Q: The target is a DUF2384 domain-containing protein from a Gemmatimonadota bacterium, possibly just one domain of it.

Target sequence: MSKLEAHATDRTIMMLDRLRGIFDSDAEISRALGVDPAQLSPWRRGQEPSDPAWDRLVDLFAVVSKLEGFYSPARTRTWLEGINAHLGDRSPLYLIRHGDTGEVISAIHATKAGAYV

Starting minibinder: SIDPALLLIGIAIDPETSVEEYWAVVRALLRHDPAGQAKVRAKLEGMSEEEKRAYLYKAAKRALKHAP

All structures and outcomes here are computed predictions, and none has been confirmed by experiment.

The first step mutates the binder with A5Q+I13L. In its first helix, Ala5 grazes target Arg11 and Ile13 packs against target Ile105. What happens?

A: The modelled interface is essentially unchanged, so the starting design remains the baseline. Gln5 and Leu13 make the same contacts as their predecessors, suggesting that either branched hydrophobic residue suits position 13.

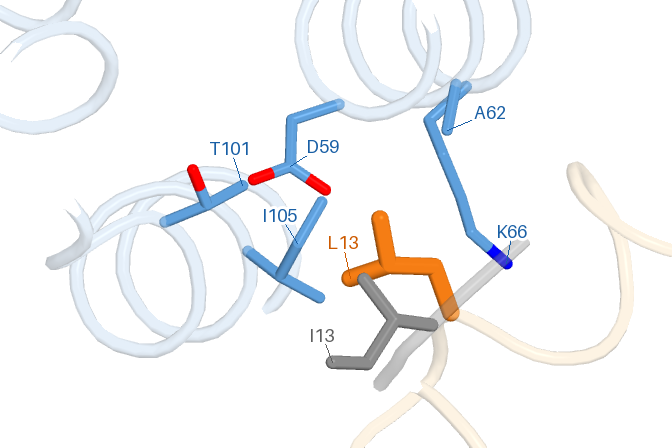
I13L near target Ala62, Thr101 and Ile105, with the old side chain in gray, the new one in orange and target residues in blue. Dashes in these pictures mark polar contacts in a single prediction; the discussion ignores those that don't recur across predictions.

Q: Next is E21S+L64Y. Binder Glu21, in the second helix, has no lasting target contact. Leu64, in the fourth, packs against target Arg11, Trp54 and Val58, and its backbone hydrogen-bonds to Arg11.

A: The pair is predicted to stabilize the complex and becomes the baseline. Ser21 stays off the target, while Tyr64 keeps the Arg11 and Trp54 contacts and trades Val58 for target Met15. Elsewhere, binder Ile9 gains contacts with target Ser65 and Lys66, and binder Asp3 and Asp14 lose their salt bridges. The ring may suit this largely nonpolar patch, but neither mutation can be credited alone.

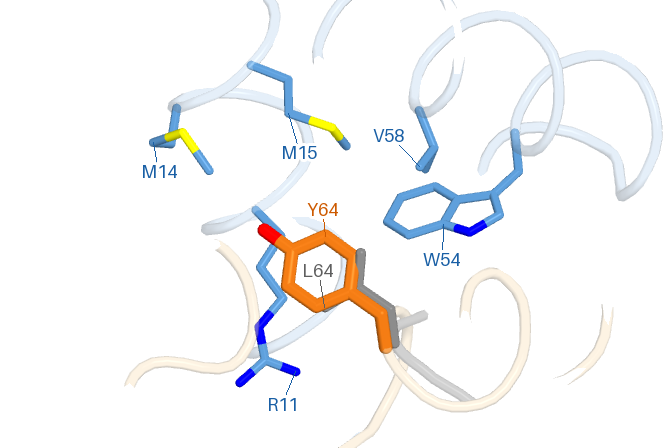
L64Y among target Arg11, Met14, Met15, Trp54 and Val58.

Q: What about G10F, where binder Gly10 in the first helix only brushes target Lys66?

A: The predicted effect is negative, and the mutation is dropped. Phe10 also just brushes Lys66, so in this model it seems to add bulk without finding a surface to pack against.

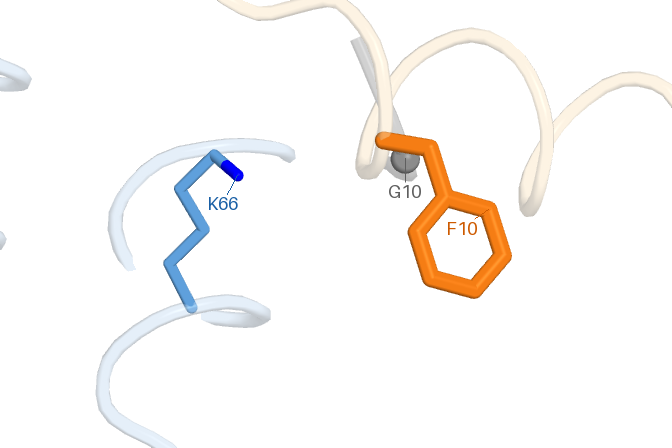
G10F beside target Lys66.

Q: In the same helix, binder Ala12 packs against target Lys66. How does A12E fare?

A: It is expected to hurt and is not kept. Glu12 hydrogen-bonds to target His109 instead, and binder Lys65 gains a salt bridge to target Glu48. These polar gains may not repay the lost packing and the cost of stripping water from a carboxylate.

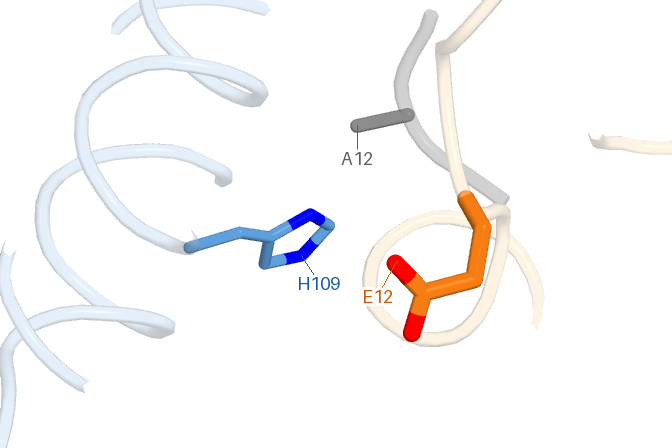
A12E near target His109, with the old binder laid onto the new pose.

Q: Binder Tyr64 rests against target Arg11, Met15 and Trp54. What does Y64R do?

A: It is predicted to destabilize the complex severely, so tyrosine stays. The binder adopts a different pose, with Arg64 packing on Trp54 and forming a salt bridge to target Asp55, but losing Arg11 and Met15. A positive charge probably sits poorly in a greasy patch flanked by the target's own arginine.

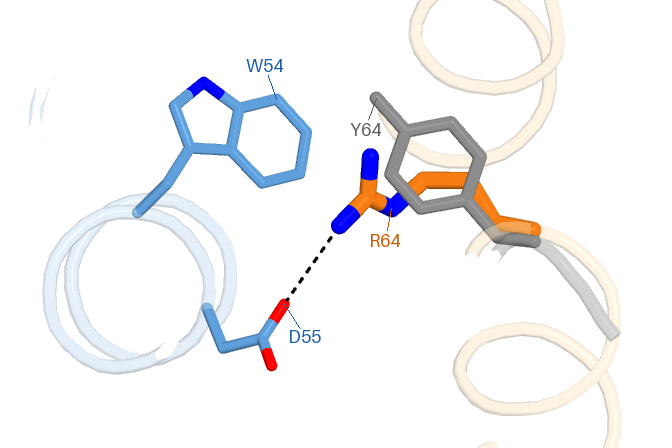
Y64R with target Trp54 and Asp55, the old binder laid onto the new pose.

Q: And Y22R? Tyr22, in the binder's second helix, makes no consistent contact with the target.

A: The modelled interface improves, making this the new baseline. Arg22 is also out of contact, so the effect is presumably indirect. Binder Asp3 regains its salt bridge to target Arg11, binder Leu6 packs on target Phe61, and binder Pro15 meets target Gly102, while binder Ile9 loses contacts. The first helix may be settling differently.

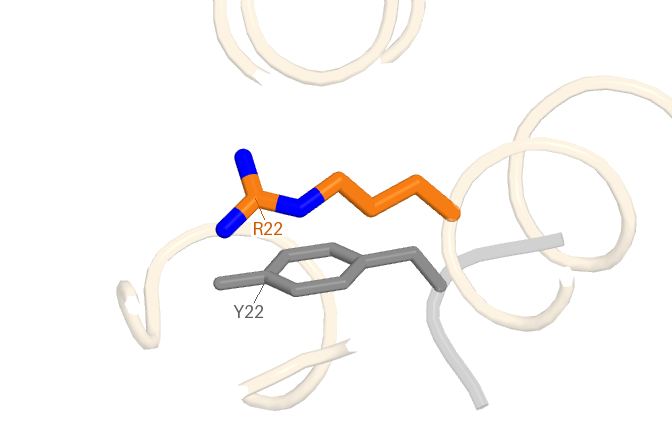
Y22R, with no target residue close enough to draw.

Q: Now D3E+Y64L. Binder Asp3, in the opening loop, pairs with target Arg11, and Tyr64 packs on target Arg11 and Trp54.

A: The predicted effect is neutral, and the baseline holds. Glu3 preserves the salt bridge and reaches target Met14, while Leu64 keeps the tyrosine's contacts and adds target Val58. Both replacements seem to retain the chemistry needed.

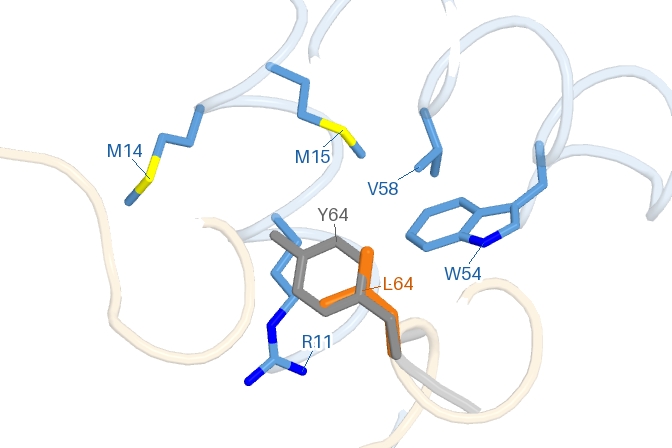
Y64L among target Arg11, Met14, Met15, Trp54 and Val58.

Q: What about G10D+Y64L? The backbone of binder Gly10 now hydrogen-bonds to target Lys66, and Tyr64 still lies against Arg11 and Trp54.

A: This pair is predicted to diminish binding sharply and is discarded. The pose shifts, Asp10 barely reaches Lys66, and binder Lys65 loses its backbone hydrogen bond to target Ala8. Leu64 keeps its partners and was tolerated in the previous step, so the aspartate is the likelier cause, perhaps because its charge finds no firm partner.

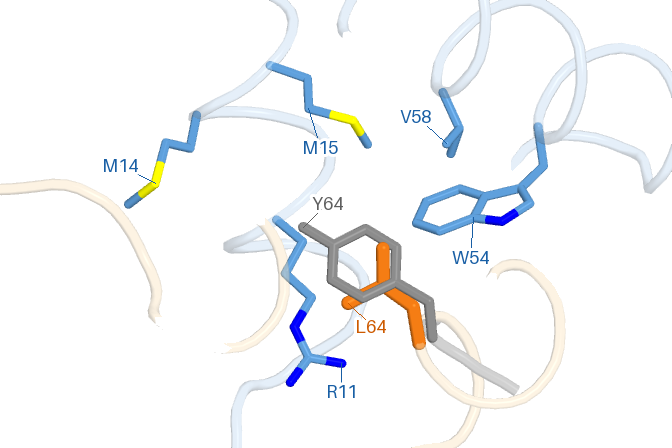
Y64L with target Arg11, Met14, Met15, Trp54 and Val58.

Q: Then comes G36R+Y64L, again replacing the tyrosine on target Arg11 and Trp54. Gly36, in the binder's third helix, has no regular target contact.

A: The modelled interface neither improves nor deteriorates, so neither mutation is adopted. Arg36 stays clear of the target, and Leu64 again adds Val58. Leucine looks like an adequate substitute here.

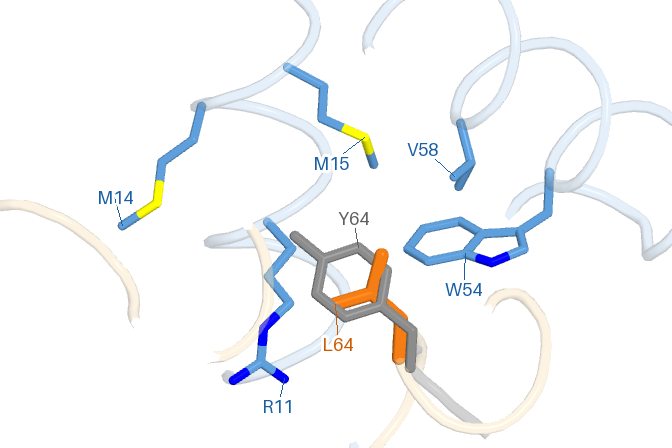
Y64L surrounded by target Arg11, Met14, Met15, Trp54 and Val58.

Q: How does G10F+K58R fare? Binder Gly10 has its backbone bond to target Lys66, and binder Lys58, in the fourth helix, skims target Asp55.

A: Together they are predicted to boost binding, and both enter the baseline. Phe10 now packs against target Ala62 and Ser65, whose small side chains plausibly leave room for a ring, while Arg58 still only skims Asp55. G10F alone was unfavorable before Y22R, so the difference could come from that mutation, from K58R, or from both.

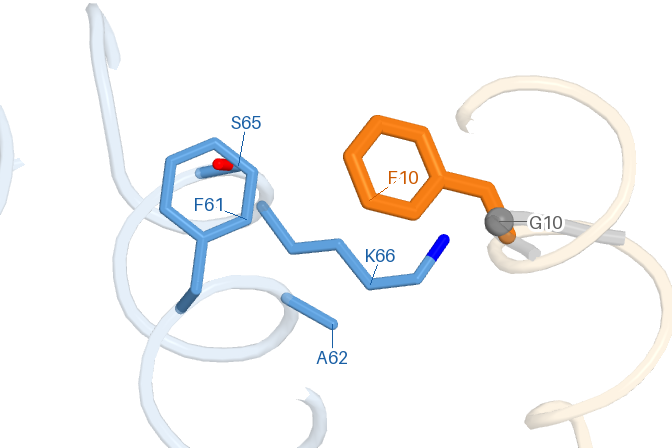
G10F beside target Phe61, Ala62, Ser65 and Lys66.

Q: Next, Y57F+R62G in the fourth helix. Binder Tyr57 hydrogen-bonds to target Asp59, and binder Arg62 forms salt bridges with target Asp51 and Asp55.

A: The modelled interface deteriorates, and the baseline stands. Phe57 lacks the hydroxyl for that hydrogen bond, and Gly62 merely grazes target Trp54. Both remove partners for the target's acidic residues, and glycine may also loosen the helix, but their shares cannot be separated.

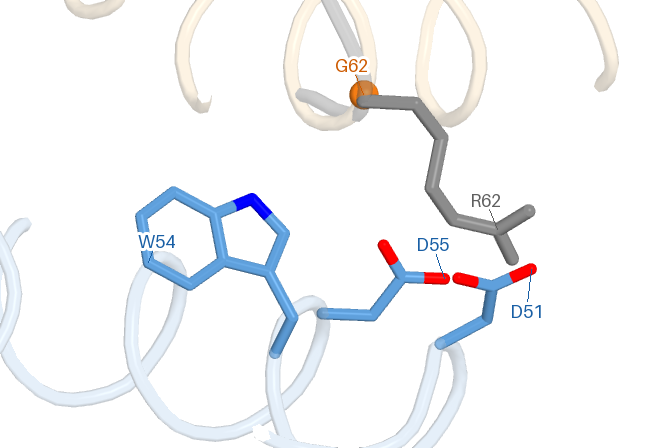
R62G near target Asp51, Trp54 and Asp55.

Q: What of Y64L+A67V? Binder Tyr64 currently packs on target Arg11, Trp54 and Val58, and Ala67, in the end loop, hydrogen-bonds to Arg11 through its backbone.

A: They are expected neither to help nor to hurt, and are left out. Leu64 and Val67 reproduce those contacts. With leucine again doing about as well, the earlier gain from E21S+L64Y cannot safely be assigned to the ring.

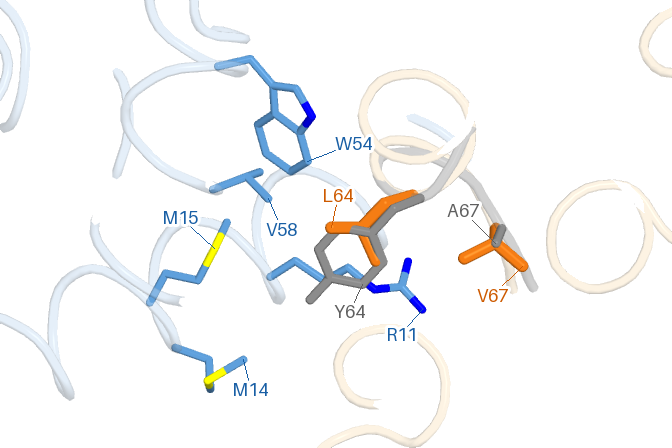
Y64L+A67V with target Arg11, Met14, Met15, Trp54 and Val58.

Q: Now R62K+K65F. Binder Arg62 pairs with target Asp51 and Asp55. Binder Lys65 pairs with target Glu48 and Asp51, packs on Ala8 and Trp54, and shares a backbone hydrogen bond with Ala8.

A: The predicted effect is negative, so both are set aside. Lys62 pairs with Glu48 and Asp51 instead. Phe65 packs on target Ala8, Glu48, Pro49 and Trp54, but loses the salt bridges and the backbone bond. Extra packing may be a poor substitute for those, though R62K could also contribute.

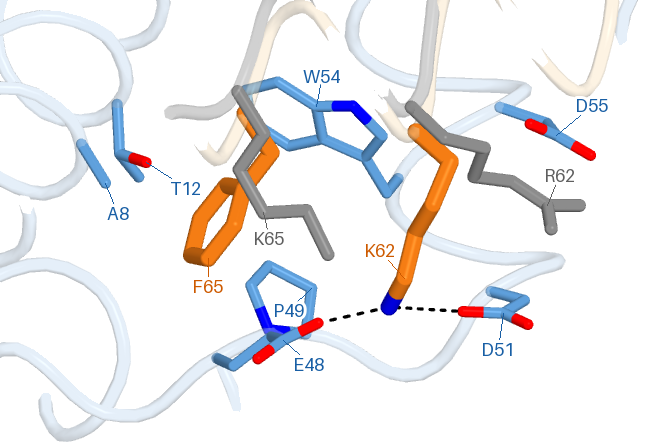
R62K+K65F among target Ala8, Glu48, Pro49, Asp51, Trp54 and Asp55.

Q: Binder Leu6, in the first helix, packs against target Phe61. What happens with L6H?

A: It is predicted to destabilize the complex strongly and is not retained. His6 still touches Phe61 and adds target Met14, so lost contacts do not explain it. Burying a polar ring between those hydrophobic side chains is probably costly.

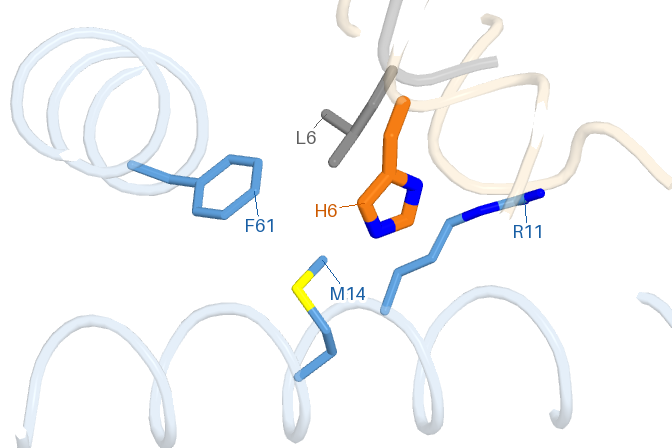
L6H near target Arg11, Met14 and Phe61.

Q: And I9K+A67V? Binder Ile9 lightly touches target Val58, and Ala67 has its backbone bond to target Arg11.

A: The modelled interface deteriorates badly, leaving the baseline in place. Val67 keeps its bond, and Lys9 contacts target Ser65 and Lys66. Meanwhile the binder loses the contacts of Asp3 with target Arg11, Leu6 with target Phe61, and Phe10 with target Ala62. A charge replacing hydrophobic Ile9 may unseat the first helix.

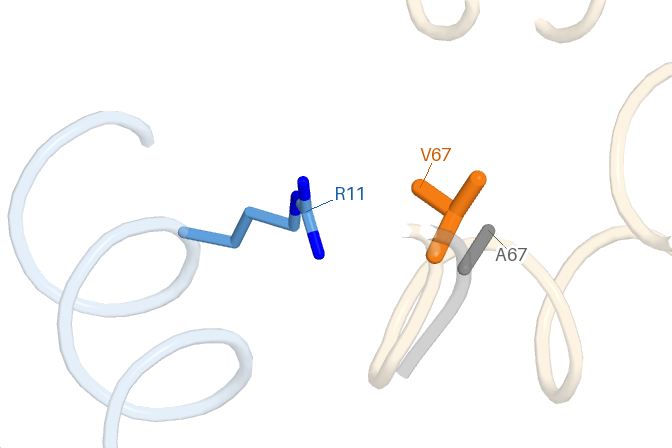
A67V beside target Arg11.

Q: What does A67V do by itself, at that same backbone contact with target Arg11?

A: The predicted effect is negligible, and alanine stays. Val67 keeps the hydrogen bond, which needs no particular side chain. That points to I9K as the source of the preceding loss.

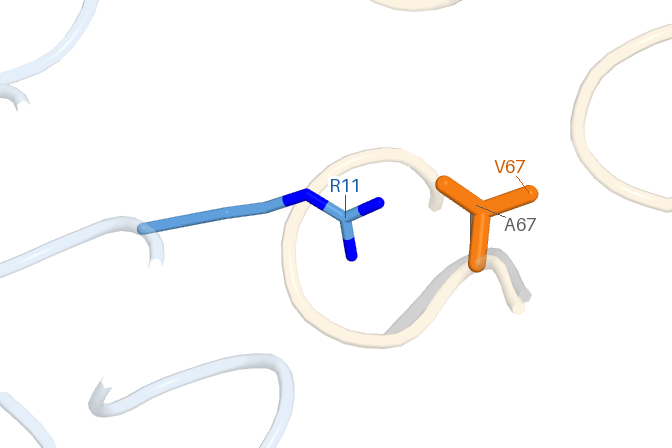
A67V alone, next to target Arg11.

Q: Binder Lys65 contacts target Ala8 and Trp54 and pairs with Glu48 and Asp51. How about K65R?

A: Predicted binding is about the same, so the baseline is unchanged. Arg65 preserves all those interactions, suggesting that either long, positive side chain serves.

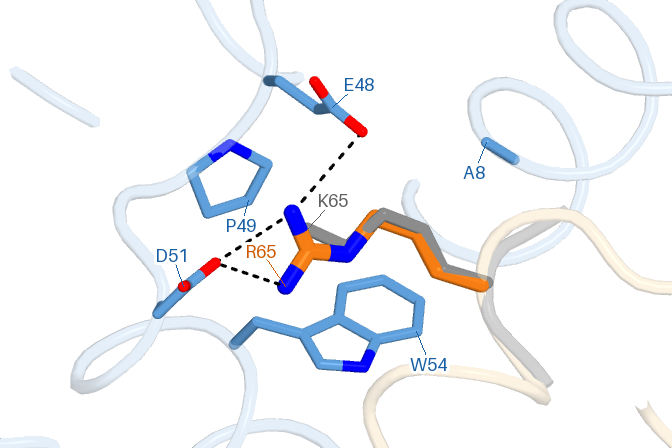
K65R among target Ala8, Glu48, Pro49, Asp51 and Trp54.

Q: And K61R? Binder Lys61, in the fourth helix, packs on target Asp55 and Val58, pairs with Asp59, and hydrogen-bonds to Trp54 through its backbone.

A: The modelled interface holds level, and lysine remains. Arg61 keeps these contacts and adds a salt bridge to Asp55, without evident benefit, perhaps because lysine already supplies the needed charge.

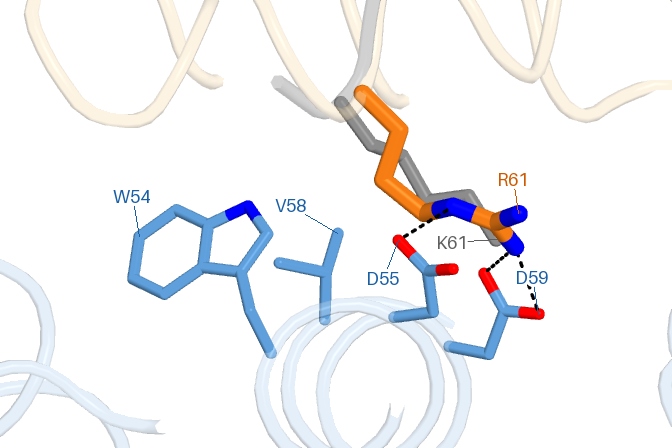
K61R with target Trp54, Asp55, Val58 and Asp59.

Q: Which design is best overall?

A: The one carrying G10F+E21S+Y22R+K58R+L64Y. Its interface is confidently modelled and predicted to be far better than the starting one.

Final sequence: SIDPALLLIFIAIDPETSVESRWAVVRALLRHDPAGQAKVRAKLEGMSEEEKRAYLYRAAKRAYKHAP

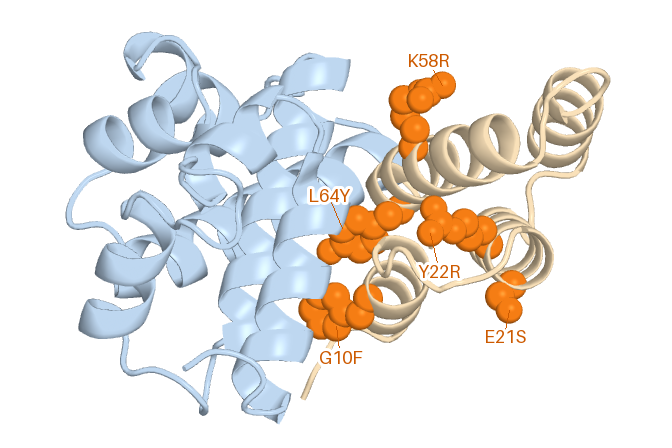
The whole final complex, with the target in pale blue, the binder in pale orange and side chains that differ from the start as orange spheres.

Q: What does this target want from a binder?

A: The predictions favor hydrophobic residues along the binder's first helix: Leu6 against target Phe61, isoleucine at position 9, isoleucine or leucine at 13 against target Ile105, and, in this final context, Phe10 over target Ala62 and Ser65. Binder position 64 suits tyrosine or leucine against target Arg11, Trp54 and Val58.

They also favor positive side chains at binder positions 61, 62 and 65, facing target Glu48, Asp51, Asp55 and Asp59. The best model also has binder Tyr57 hydrogen-bonded to Asp59, an acidic residue at 3 paired with target Arg11, and Arg22 helping from outside the interface.

They disfavor histidine at binder position 6, lysine at 9, acidic residues at 10 or 12, and arginine at 64, along with mutation pairs that strip partners from the target's acidic patch.